# A minibinder for a transposon polyprotein, side chain by side chain

We start with an 83-residue minibinder that lays its first two helices across a mostly helical surface. The target is the retrovirus-related Pol polyprotein from transposon opus, from Nephilidae, and our sequence may be one domain of it.

The target: MVRLLTVKIPNKSDGWDYFFSSLEKAFASENVSDELKPKVLLCMLGDKVSNLLVNLGEEELKDYESLKQVVLKEYEPSPKIC

The starting design: SKSPKLQFILDFFKSLRSISKKESFKSIAIVLQAAAENFQEMLKKYSDDEEVASKFEKLLEAANENNPEKFYKYLDELIEALE

A model of the two together, with the target as the first chain:
């Protein structure tokens, strides 16, 4: 069982795939609703969110998959849109 | 006027308060507990208001206690202090 509180933002750019895999397992394990998923991701980003603000619209802030793609585009070492 | 970081935090808590009308307290508390470290740091950087810091600490305490009455009391007070 992957607990949400054990999922941590990666220290290195190549850790984002593992981070999102772990986060999504924790969402399922803790029955996190679709409305809360983007809130949780924003929390975990913390101060990193300021680097994303220029690319975030209202839809991305309300939709986890859209927000995930913005994060991956900004921080993943190779361009890949999931 | 409020920094963009503080405005983001205010908007986050307002949104969370709105969502809480449809969600279990446990789900809302988990979001707050995941936020704890990062939002404490952001509040300390961008706000000198000890009332804001105190309300956030009380909010976290209520989440850890599984106390919805205190939690939503302090959430509303935190929102007001940030406005």
């Amino acid at each position: 069982m992957v607990r949400l509180l054990t999922v941590k933002i990666p220290n290195k750019s190549d850790g984002w795939d593992y981070f999102f895999s772990s986060l999504e397992k924790a969402f399922a394990s803790e029955n996190v609703s679709d409305e809360l998923k983007p809130k949780v991701l924003l929390c975990m980003l913390g101060d990193k969110v300021s680097n994303l603000l220029v690319n975030l619209g209202e839809e991305e802030l309300k939709d986890y998959e859209s927000l995930k793609q913005v994060v991956l585009k900004e921080y993943e070492p190779s361009p890949k849109i999931c | 006027s409020k920094s963009p970081k503080l405005q983001f935090i205010l908007d986050f808590f307002k949104s969370l308060r709105s969502i809480s009308k449809k969600e279990s307290f446990k789900s809302i508390a988990i979001v707050l507990q995941a936020a704890a470290e990062n939002f404490q740091e952001m509040l300390k950087k961008y706000s000198d208001d000890e009332e804001v810091a105190s309300k956030f600490e009380k909010l976290l305490e209520a989440a850890n206690e599984n106390n919805p009455e205190k939690f939503y009391k302090y959430l509303d007070e935190l929102i007001e202090a940030l406005e």

On the binder's first helix, F8, F12 and I19 cover a strip of target formed by L36, K39, L42, C43 and V49. On its second, N38 hydrogen-bonds to the backbone of target C43 and M44. Salt bridges flank the patch, from binder K22 to target E35 and from binder K45 to target D47.

Every structure and effect here comes from computer prediction, and none is measured. We compare each mutant with the incumbent, the best design so far.

## I19V

Binder I19, on the first helix, rests against target L36 and K39. The predicted outcome of I19V is a complex of about the same stability, so we keep isoleucine. Valine meets E35 and K39, suggesting that a slightly smaller hydrophobic residue can do much the same job.

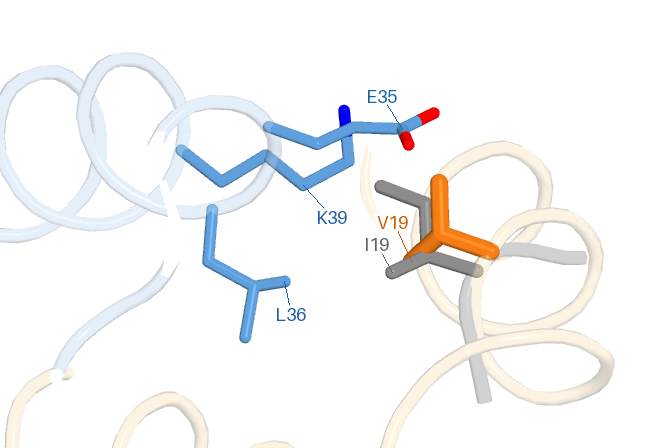
I19V beside target E35, L36 and K39, with the old side chain gray, the new one orange and target residues blue. Only one of the repeated predictions is pictured each time, with dashes for its possible hydrogen bonds; the text counts only contacts that most of the models share.

## F8T and F12Y

Binder F8 lies against target L42 and V49, and F12 against K39 and C43. What F8T and F12Y produce is weaker predicted binding. The mutant cannot be placed reliably on the target. Losing one ring and adding a hydroxyl to the other may spoil a hydrophobic fit, though we cannot separate the effects.

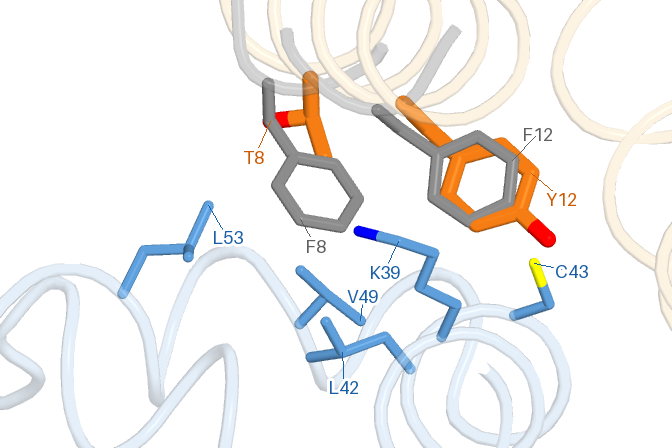
F8T and F12Y with target K39, L42, C43, V49 and L53.

## N38I

Binder N38 bonds to the target backbone at C43 and M44 and touches G46. With N38I in place, modelled binding is weaker than the incumbent's. We get no trustworthy pose, but isoleucine's side chain cannot form hydrogen bonds, which is a likely explanation.

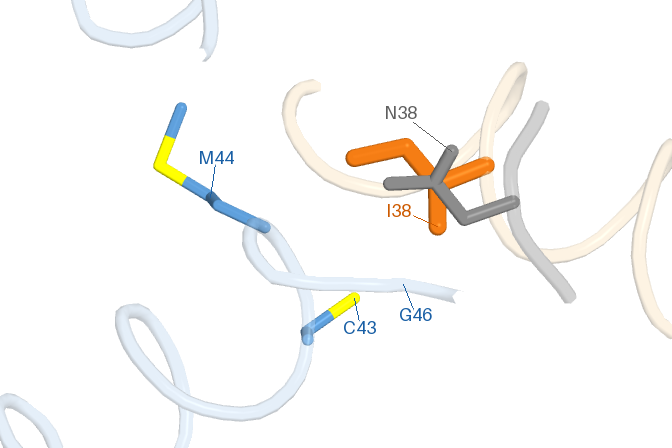
N38I with target C43, M44 and G46.

## A35V

Binder A35, on the second helix, sits against target C43. The A35V mutant's predicted affinity probably stays level with the incumbent's, and alanine remains. Valine still meets C43 while peripheral contacts come and go. Apparently the extra bulk fits but buys little.

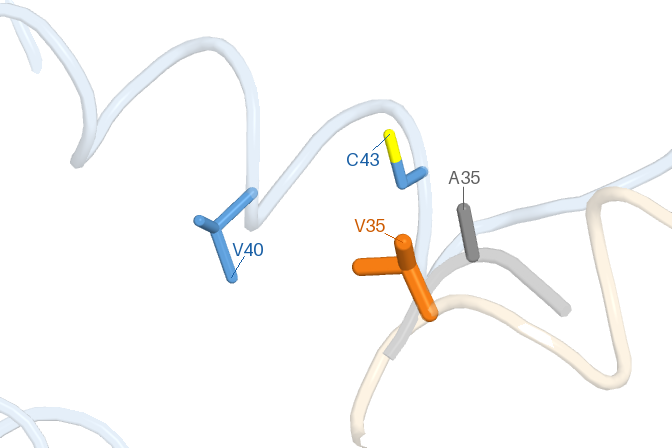
A35V with target V40 and C43.

## L16K

Binder L16, on the first helix, only grazes target L36. L16K is predicted to destabilize the complex greatly, and no dependable arrangement emerges. So faint a contact hardly explains this. Perhaps the leucine supports the binder's own core, where a charge would be costly.

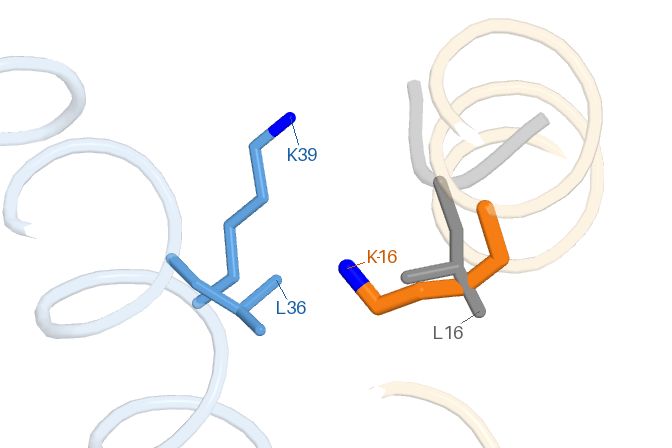
L16K with target L36 and K39.

## A34I

Binder A34, on the second helix, scarcely reaches target L5 and M44. A34I produces tighter predicted binding and becomes the incumbent. Isoleucine nestles among target L4, V40, C43 and M44, and farther away binder Y46 settles against target D47. The larger side chain probably fills a hydrophobic hollow that alanine leaves open.

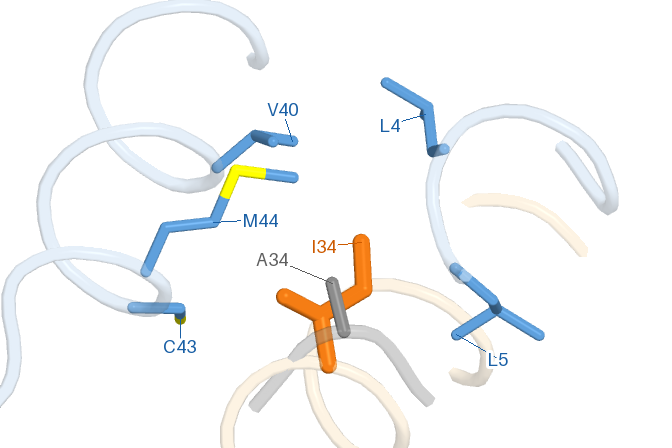
A34I with target L4, L5, V40, C43 and M44.

## K5H and N38S

Binder K5, early in the first helix, touches target S50 and L53, while N38 holds the backbone of C43 and M44. With K5H and N38S in place, computed binding is weaker than the incumbent's. Histidine retains only S50, serine touches G46 without the backbone bonds, and binder Y46 lets go of target D47. Serine may be too short for asparagine's job.

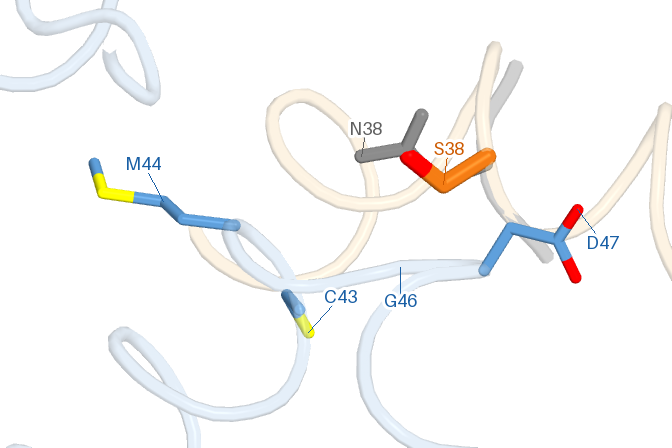
N38S with target C43, M44, G46 and D47.

## K5H and S15E

Again we take binder K5, against target S50 and L53, now with S15, which hydrogen-bonds to target K39. With K5H and S15E, predicted affinity probably rises above the incumbent's, and we carry both forward. Histidine keeps both neighbors and hydrogen-bonds to S50, while glutamate forms a salt bridge with K39. Pairing opposite charges plausibly helps, although neither replacement is tested alone.

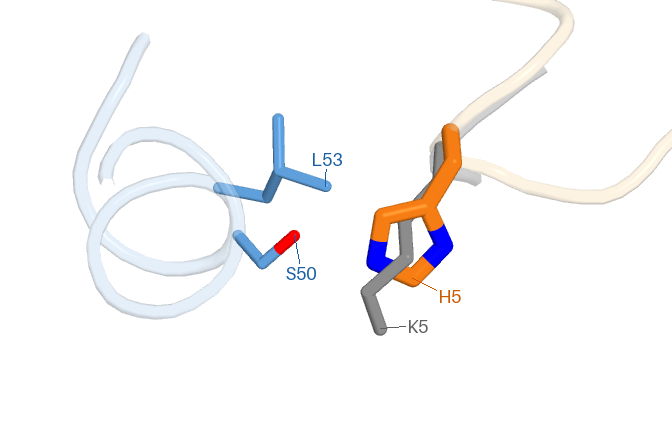
K5H with target S50 and L53.

## I19E and V31N

Binder I19 now contacts target E35, L36 and K39, and V31, on the second helix, brushes L36, V40 and C43. The predicted outcome of I19E with V31N is a much less stable complex. Its geometry is uncertain, but both replacements bring polar groups near target L36, where they may shed water without finding partners.

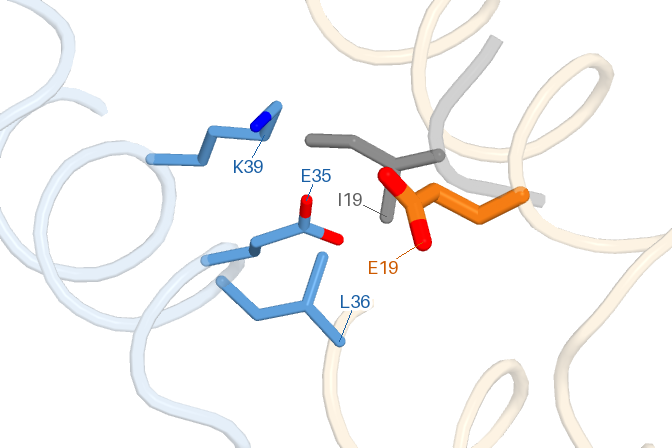
I19E with target E35, L36 and K39.

## H5I and F39V

Binder H5 bonds to target S50 and touches L53, while F39, on the second helix, covers target C43. What H5I and F39V produce is far weaker modelled binding. Isoleucine meets V49 and S50 without a hydrogen bond, valine still reaches C43, and binder E15 loses its salt bridge. The missing bond and missing ring may together shift how the helices sit.

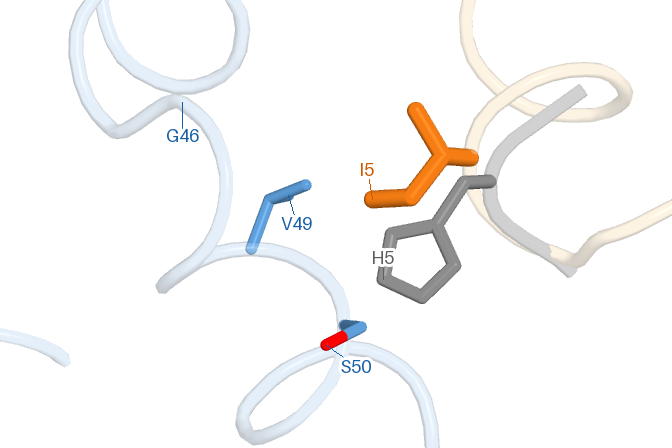
H5I with target G46, V49 and S50, the old binder laid onto the new pose.

## H5Q and Y46L

Binder H5 hydrogen-bonds to target S50, and Y46, in the loop after the second helix, to target D47. With H5Q and Y46L in place, predicted binding is far weaker than the incumbent's. Glutamine just skims S50, leucine finds no lasting partner, and binder N38 loses its bond to target M44. This end of the interface seems to depend on well-placed polar groups.

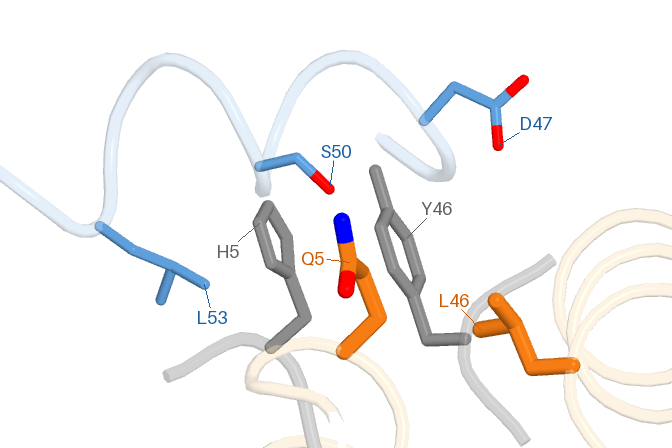
H5Q and Y46L with target D47, S50 and L53.

## V31R and A35I

Binder V31 lightly touches target L36, V40 and C43, and A35 abuts C43. With V31R and A35I, computed affinity probably sinks far below the incumbent's. There is no reliable pose to inspect. Since valine is tolerated at 35, we might suspect the long, charged arginine, but isoleucine could also crowd the site.

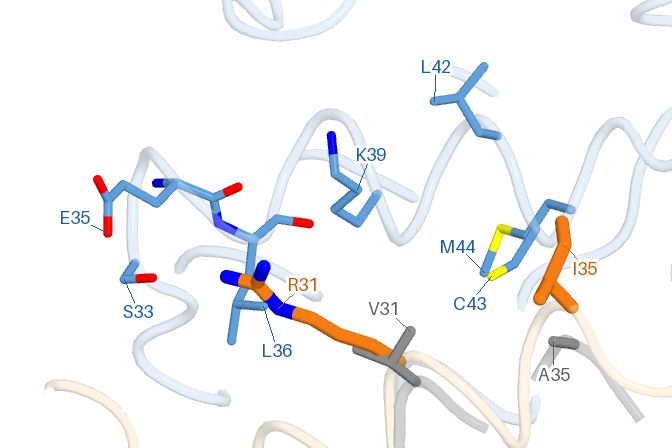
V31R and A35I laid onto the earlier design's pose, near target E35, L36, K39 and C43.

## F8Y and F12L

Binder F8 presses against target L42, V49 and L53, and F12 against K39, L42 and C43. F8Y with F12L is expected to destabilize the complex severely. The binder's placement is unresolved. As with the earlier pair here, one ring goes and the other gains a hydroxyl, so this strip may prefer large, wholly nonpolar side chains.

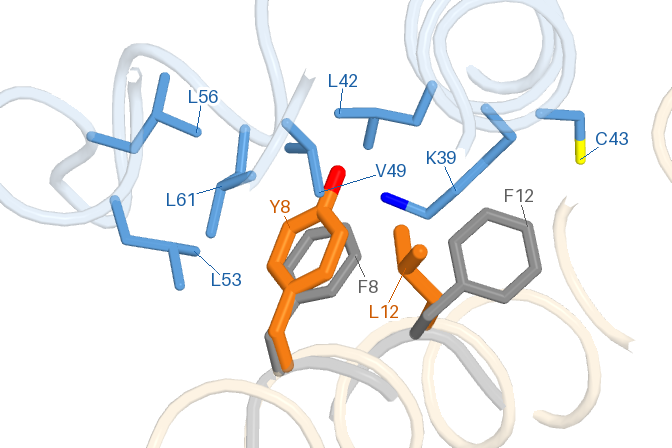
F8Y and F12L laid onto the earlier design's pose, near target K39, L42, C43, V49 and L53.

## H5E and Q33I

Binder H5 engages target S50 and L53, while Q33, on the second helix, hardly reaches target L5. H5E and Q33I produce weaker predicted binding. Both new residues preserve those contacts, hydrogen bond included, so the local picture explains little. Elsewhere, binder F12 slips off target L42 and binder I34 off target C43, possibly reflecting a looser fit.

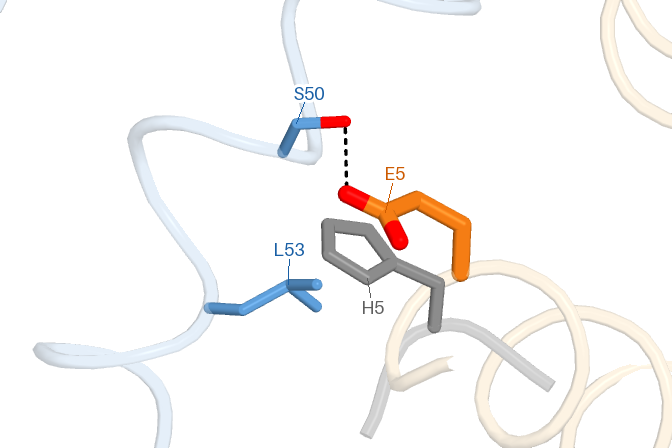
H5E with target S50 and L53.

## I30L and A35G

On the binder's second helix, I30 grazes target L4 and E30, and A35 meets C43. With I30L and A35G in place, modelled binding is stronger, and this mutant becomes the incumbent. Leucine settles onto target L5 and binder Y46 onto target D47, while glycine and binder I34 ease away from C43. Leucine's shape may suit this edge, or glycine may let the helix reseat.

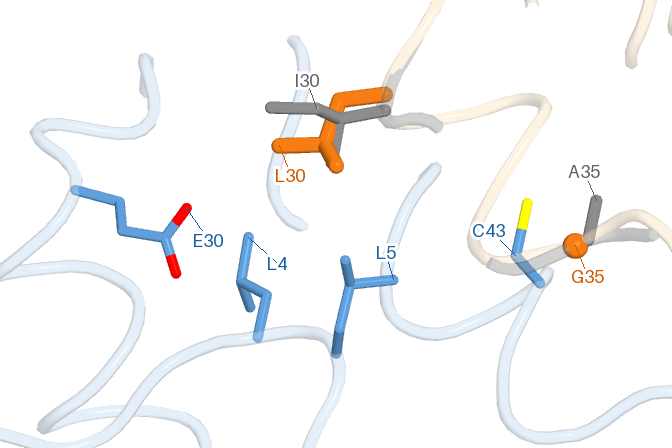
I30L and A35G with target L4, L5, E30 and C43.

## I19E

Here I19E comes alone, replacing the binder isoleucine that lies against target E35, L36 and K39. The mutant's predicted affinity probably falls below the incumbent's. Glutamate touches E35 and L36 but leaves K39, and binder K22 loses its salt bridge to E35. Repulsion between the neighboring glutamates is a reasonable inference, and fits the tolerance for uncharged valine.

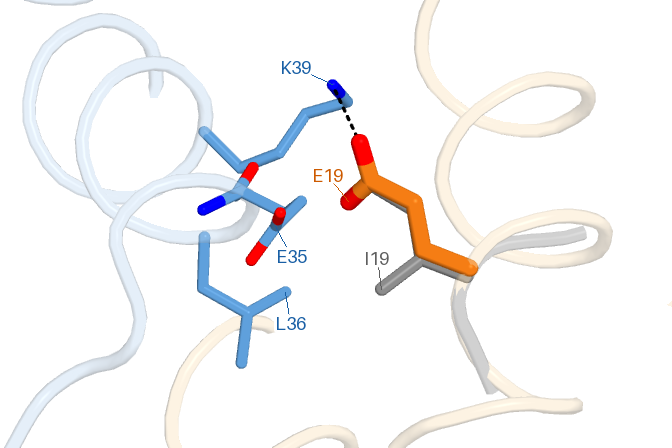
I19E with target E35, L36 and K39.

## L30F

Binder L30 leans on target L5. The computed outcome of L30F is a less stable complex. Yet phenylalanine reaches both L4 and L5, and binder V31 gains contact with target K39. The contacts do not explain the loss, though the rigid ring may fit awkwardly.

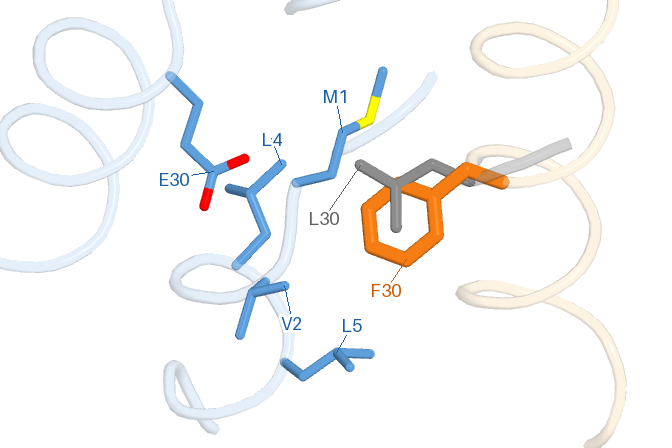
L30F with target M1, V2, L4, L5 and E30.

## I28Y and Y46T

Binder I28, on the second helix, brushes target L36, while Y46 lies against D47 and hydrogen-bonds to it and to S50. What I28Y and Y46T produce is much weaker predicted binding. Neither new residue keeps hold of the target, and binder I19 and M42 lose target K39 and D47, respectively. Threonine probably lacks tyrosine's reach, although added bulk at 28 may contribute too.

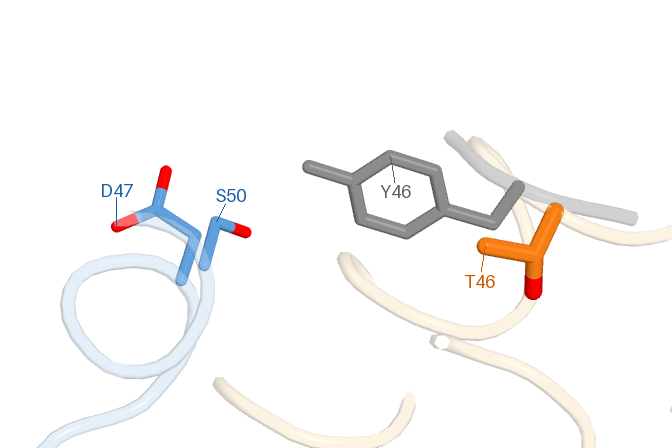
Y46T with target D47 and S50.

## The final design: K5H, S15E, I30L, A34I and A35G

Our best design carries these five replacements. It is predicted to bind far better than the start, with a confidently modelled interface.

Its sequence: SKSPHLQFILDFFKELRSISKKESFKSIALVLQIGAENFQEMLKKYSDDEEVASKFEKLLEAANENNPEKFYKYLDELIEALE

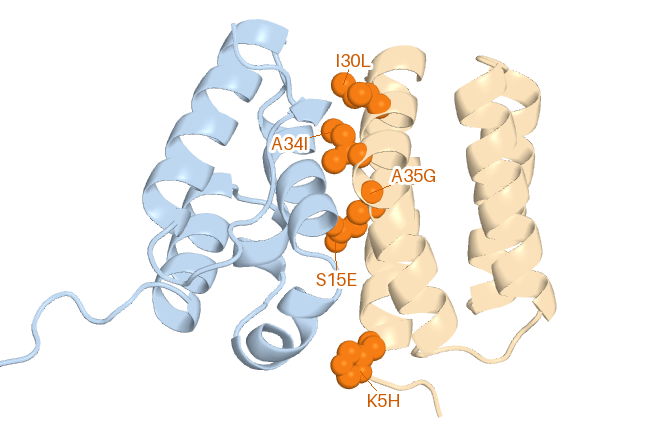
The whole final complex, target pale blue and binder pale orange, with side chains that differ from the start as orange spheres.

So what does this target want? The predictions favor a hydrophobic center on the binder: phenylalanines at 8 and 12 over the strip around target L42, isoleucine or valine at 19, and isoleucine at 34 reaching toward target L4, V40 and M44. That last replacement is the only gain we can assign to a single residue. Leucine at 30 and glycine at 35 are favored as a pair, with F39 retained against target C43.

Around that center, they favor polar side chains of the right reach: binder N38 for the target backbone, H5 for S50, Y46 for D47 and S50, E15 beside K39, and K22 and K45 opposite E35 and D47.

They disfavor lysine at binder position 16, glutamate at 19, phenylalanine at 30 and isoleucine at 38. Judging from paired replacements only, they also argue against polar or charged residues at 31, and against disturbing the aromatic residues at 8, 12, 39 and 46.